Interviewer: What chemical problem does a binder face on this uridine kinase from Bacillaceae?

Designer: The surface mixes oily side chains with charges of both signs. Covering it displaces water, a cost that packing and polar pairing have to repay. Every structure and binding effect here is a computed estimate, untested by experiment.

Interviewer: The target sequence is: MGEFPLILSIAAISGGGKTTVAKRLAAHLNDGVKIVHYDDYQLTGPSDFGNWAVSSGDNNDWDVSPIVKEINLHIKNREVKYIILDYPFSYLHAQLKDLISISIFIDTPLDIAMARRLIRENYTTVDMIKIDSQIYLDRGRKAYQIMIEKVKPSADIVIDGALSVEAITQKLVNIIRSKSLNER

The starting minibinder, 93 residues long, is: MKEKLLELLEEVIEILENNKFDEISREFMFEIYEIVDELDDNDELSDEAVFKFYPFMIRYKKAKDSSRDKKKSKKNVKKALKFAKEFYELLKK

Would Y54K/K61R be a step backward for this binder?

Designer: Yes, predicted binding worsens. Both swaps are in binder helix 3, where an aromatic ring gives way to a charge and one basic residue replaces another. Neither the start nor this candidate docks convincingly, so no contacts explain the difference. The start remains the parent sequence, the one each candidate is built on and compared with.

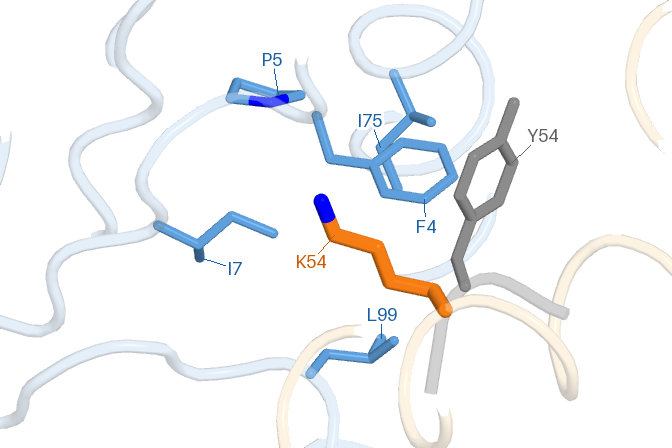
Y54K near target F4, I7 and L99, with the old side chain gray, the new one orange and target residues blue. Here and below, any dashes link polar atoms that lie close in one sampled model; the text follows the consensus of the predictions, so the two can differ.

Interviewer: Could F30W/K79Q boost affinity for the target?

Designer: No, it is expected to reduce it. The candidate enlarges a ring in helix 2 and removes a charge from helix 4. Its placement is still uncertain, leaving the cause open, and neither swap is kept.

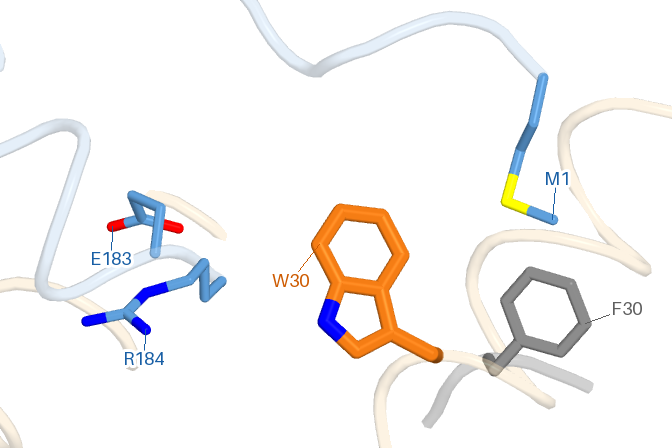
F30W with target M1, E183 and R184.

Interviewer: Can R26Y/I58L/R59M be regarded as beneficial for engaging the target?

Designer: No, it is predicted to be detrimental. Two arginines, in helices 2 and 3, become uncharged, and an isoleucine in helix 3 changes its branching. There is again no reliable pose to interpret, and the parent sequence stands.

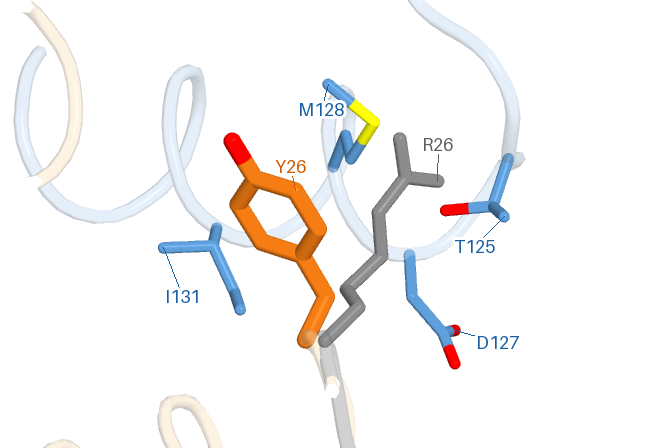
R26Y in superposed models, with target T125, D127, M128 and I131.

Interviewer: Does E34R/F51L/K72R gain or lose affinity compared with the parent sequence?

Designer: It loses affinity in the prediction. It reverses a charge in helix 2, removes a ring from helix 3 and exchanges basic residues in helix 4. Without a settled pose I cannot single out a cause, and all three are dropped.

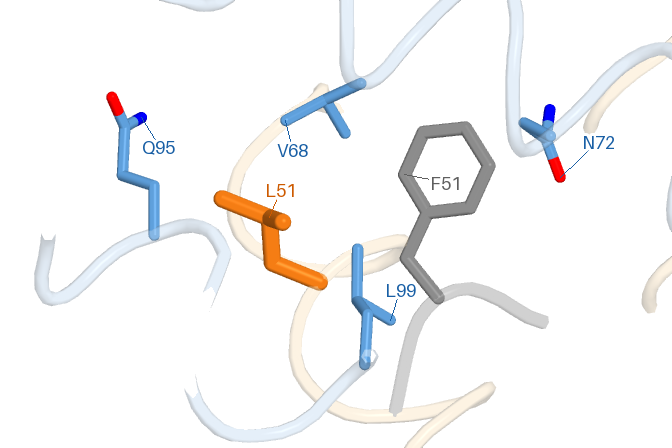
F51L with target V68, N72, Q95 and L99.

Interviewer: Estimate whether Y33N/Y54F improves, impairs or maintains binding.

Designer: It improves predicted binding greatly, and a credible pose appears. Binder N33, in helix 2, rests against target M1. Binder F54, in helix 3, nestles among target F4, I7, I75 and L99. Those four are hydrophobic, so removing tyrosine's hydroxyl plausibly avoids burying a polar group without a partner. The earlier lysine would suit them poorly too. The swaps arrive together, however, so they share the credit, and both enter the parent sequence.

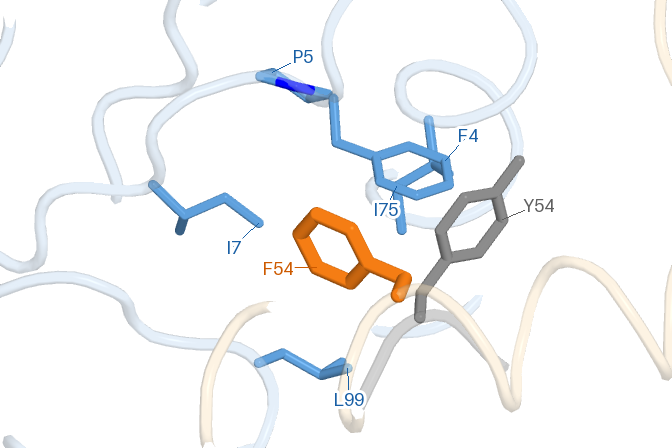
Y54F with target F4, P5, I7, I75 and L99.

Interviewer: Which better describes D41E/K61M, a stronger binder than the parent sequence or a weaker one?

Designer: A weaker one, as modelled. Binder D41, in helix 2, forms a salt bridge with target R78, whereas E41 here only leans on it. Binder K61 packs and pairs with target E183, while uncharged methionine finds no lasting contact. Losing two ion pairs could explain the decline, though their shares are unknown. The candidate is set aside.

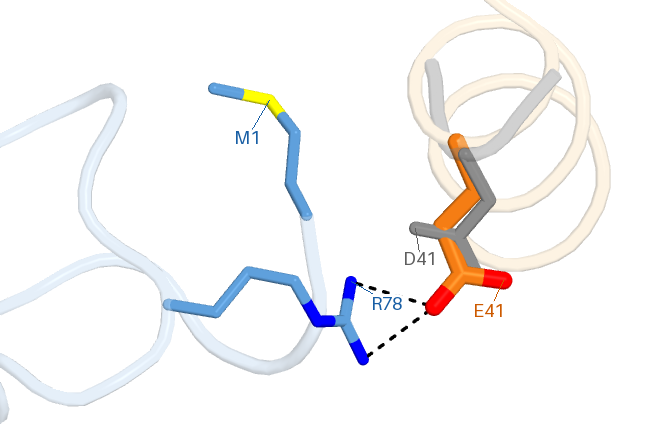
D41E with target M1 and R78.

Interviewer: Would K61Q alone be a step backward?

Designer: Yes, computed binding worsens, so lysine stays. Glutamine gives up the salt bridge to target E183 and merely grazes target N182. Binder V50 also leaves target F4. In return, binder K62 gains a hydrogen bond to the backbone of target S101, and binder D65 escapes the like charge of E183, but apparently that is not enough. Together with the methionine result, this suggests position 61 benefits from a positive charge in this pose.

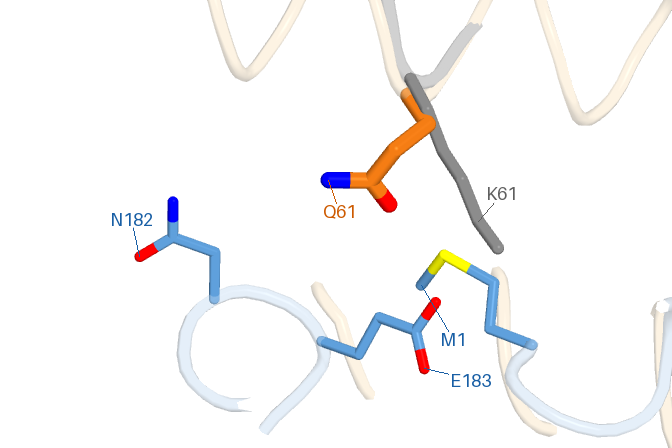
K61Q with target M1, N182 and E183.

Interviewer: Could D40E/F83Y strengthen binding?

Designer: No, it is predicted to weaken it sharply. In the parent sequence, D40 in helix 2 pairs with target K76, and F83 in helix 4 lies against target D98. The swaps add only a methylene and a hydroxyl, yet the candidate has no dependable pose. The fit may be tight at either spot, and neither swap is retained.

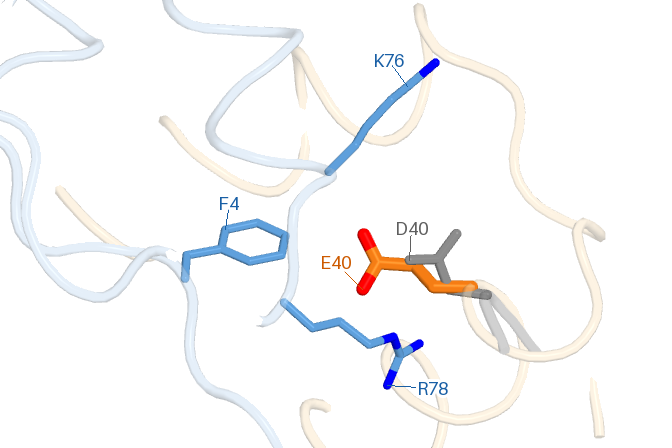
D40E with target F4, K76 and R78.

Interviewer: Is D40E/F51S/K62L beneficial?

Designer: No, it is highly detrimental in the model, and the docking becomes uncertain. Besides altering the partner of target K76, it changes two residues in helix 3. Binder F51 packs against target N72 and K76, which little serine could hardly cover. Binder K62 touches target S101 and hydrogen bonds to target Y91 and the backbone of I100, bonds a leucine side chain cannot make. Any of the three could be responsible, and all are discarded.

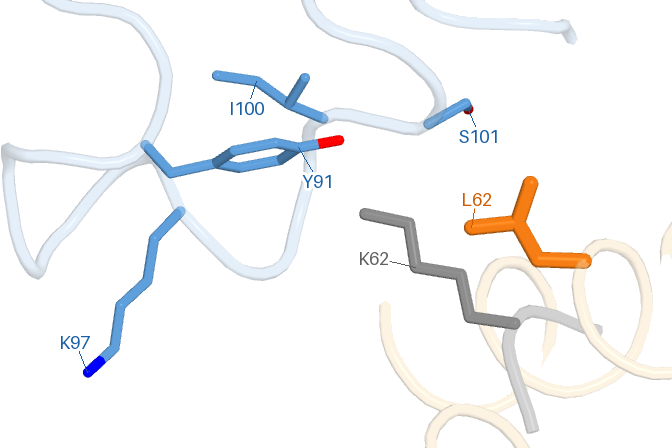
K62L with target Y91, K97, I100 and S101.

Interviewer: Does F53V gain or lose affinity?

Designer: It loses a great deal of predicted affinity. Binder F53, in helix 3, packs against target F4, and with valine no trustworthy pose remains. The smaller side chain may fall short of that ring, or may support the binder's own fold less well. Phenylalanine stays.

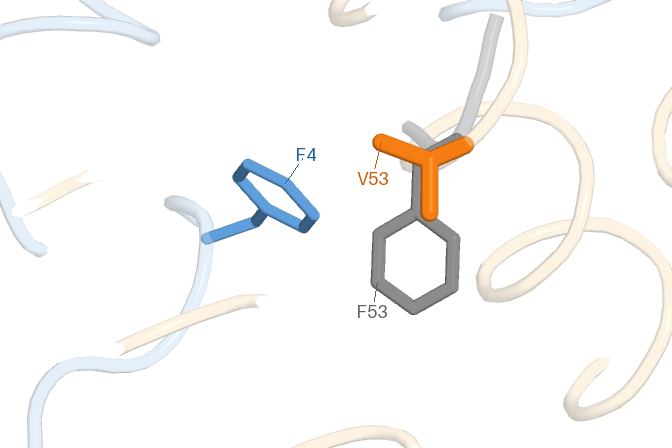
F53V in superposed models, with target F4.

Interviewer: What is your estimate for I58V: improved, impaired or maintained binding?

Designer: Much improved, by prediction. Binder I58, in helix 3, only skims target D98, L99, I100 and S101. Valine, one carbon smaller, packs properly against L99, and binder F54 gains contact with target P5. I infer that trimming the side chain lets the helix seat more snugly while keeping an oily surface for L99. This single swap joins the parent sequence.

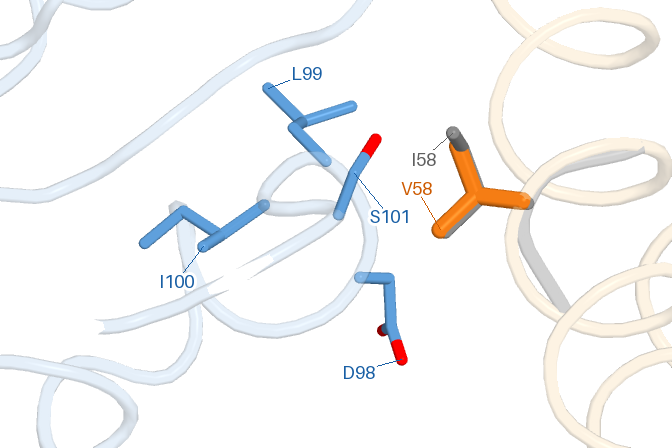
I58V with target D98, L99, I100 and S101.

Interviewer: Is N33G/P55L/K62E a stronger binder or a weaker one?

Designer: A far weaker one computationally, with no secure pose. Glycine removes the side chain that meets target M1. Leucine adds bulk where binder P55, in helix 3, fits against target D98 and L99. Glutamate cannot donate the hydrogen bond that binder K62 offers the backbone of target I100. Each is a plausible liability, none is isolated, and the parent sequence is unchanged.

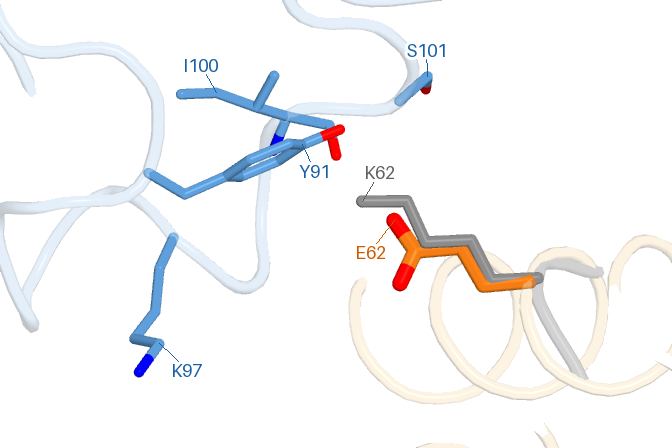
K62E in superposed models, with target Y91, K97, I100 and S101.

Interviewer: Would V50L/V58P/F83Y be a step backward?

Designer: Yes, predicted binding worsens considerably, and the candidate is dropped. Binder V50, in helix 3, packs against target F4 and K76, while leucine only brushes K76. Yet P58 touches both target F4 and L99, and Y83 adds a hydrogen bond to target D98.

Elsewhere, binder R26, F30 and N33 pick up target R184, E3 and the G2 backbone, respectively, while binder N33, F51 and F53 lose target M1, K76 and F4. The contacts give a mixed picture. Proline lacks a backbone amide hydrogen and may distort helix 3, but that is an inference.

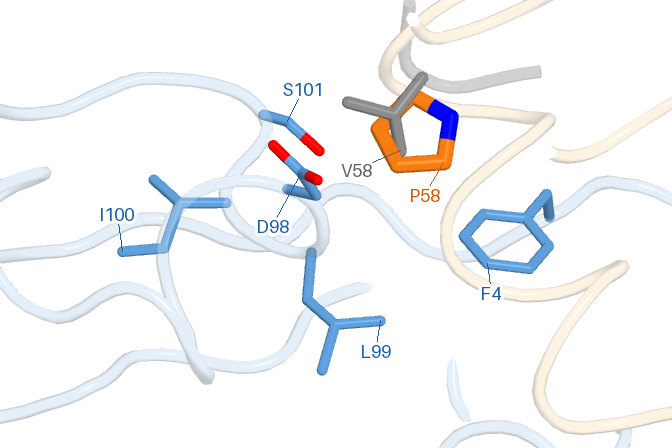
V58P with target F4, D98, L99, I100 and S101.

Interviewer: Could F30N/D37L/D41E boost affinity?

Designer: Yes, it is expected to, and all three helix 2 swaps are carried forward. Binder F30 scarcely reaches target M1, whereas N30 packs against target E3. Binder D37 has a salt bridge and a backbone hydrogen bond with target R78, but also presses against the like-charged E3. Leucine trades these for packing on R78, and E41 preserves the salt bridge that D41 makes with that arginine.

Binder R26 now pairs with target E3, and binder N33 leaves target M1 to hydrogen bond with the G2 backbone and touch F4. Binder D47 and V50 lose target K76 and F4, respectively. Relieving repulsion near E3 may help, though no swap is isolated. D41E also appears in an earlier, unfavorable candidate, so its company seems to matter.

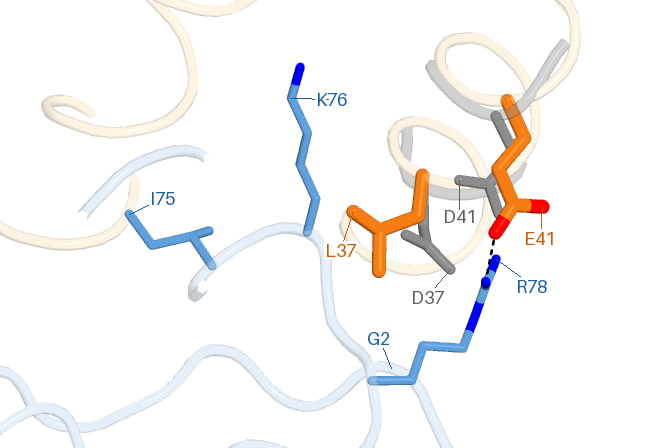
D37L and D41E in superposed models, with target G2, I75, K76 and R78.

Interviewer: Can E38D be regarded as beneficial?

Designer: No, it is predicted to be inconsequential. Binder E38, in helix 2, hardly touches target R78, and aspartate forms a salt bridge with it. That arginine already pairs with binder E34 and E41, so another acid may add little. The parent sequence keeps E38.

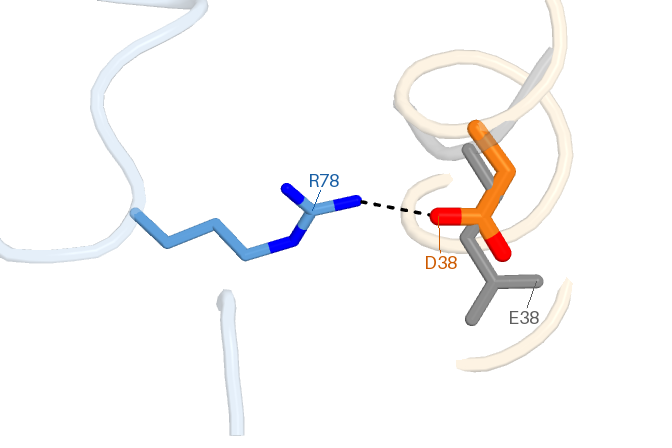
E38D with target R78.

Interviewer: Which design comes out best overall?

Designer: The one carrying F30N/Y33N/D37L/D41E/Y54F/I58V, which has a confidently modelled interface and far better predicted binding than the start: MKEKLLELLEEVIEILENNKFDEISREFMNEINEIVLELDENDELSDEAVFKFFPFMVRYKKAKDSSRDKKKSKKNVKKALKFAKEFYELLKK

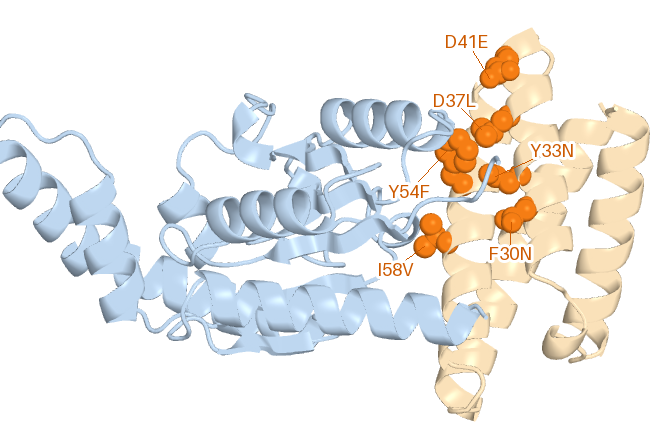
The final complex, with the target pale blue, the binder pale orange and side chains that differ from the start as orange spheres.

Interviewer: What does this target want from a binder?

Designer: The predictions favor a closely fitted hydrophobic center on helix 3. Binder F54 lays a nonpolar ring against target F4 and I75, compact V58 meets F4 and L99, and F51, P55 and M57 extend the packing. Phenylalanine is also preferred at binder position 53, although it has no direct target contact in the final model.

Around that center, they favor complementary polar groups. On helix 2, R26 pairs with target E3, D40 with target K76, and E34 and E41 with target R78, while N33 bonds to the target G2 backbone and uncharged L37 packs against R78. On helix 3, K61 pairs with target E183, and K62 bonds to target Y91 and the I100 backbone. Binder R59 and K79 pair with target D98.

Single swaps argue against shrinking binder 53 to valine, neutralizing 61 or keeping the bulkier isoleucine at 58. Combined swaps suggest, less firmly, avoiding a polar group at 54, an acid at 37, a longer acid at 40, proline at 58, tyrosine at 83 and loss of the lysine at 62.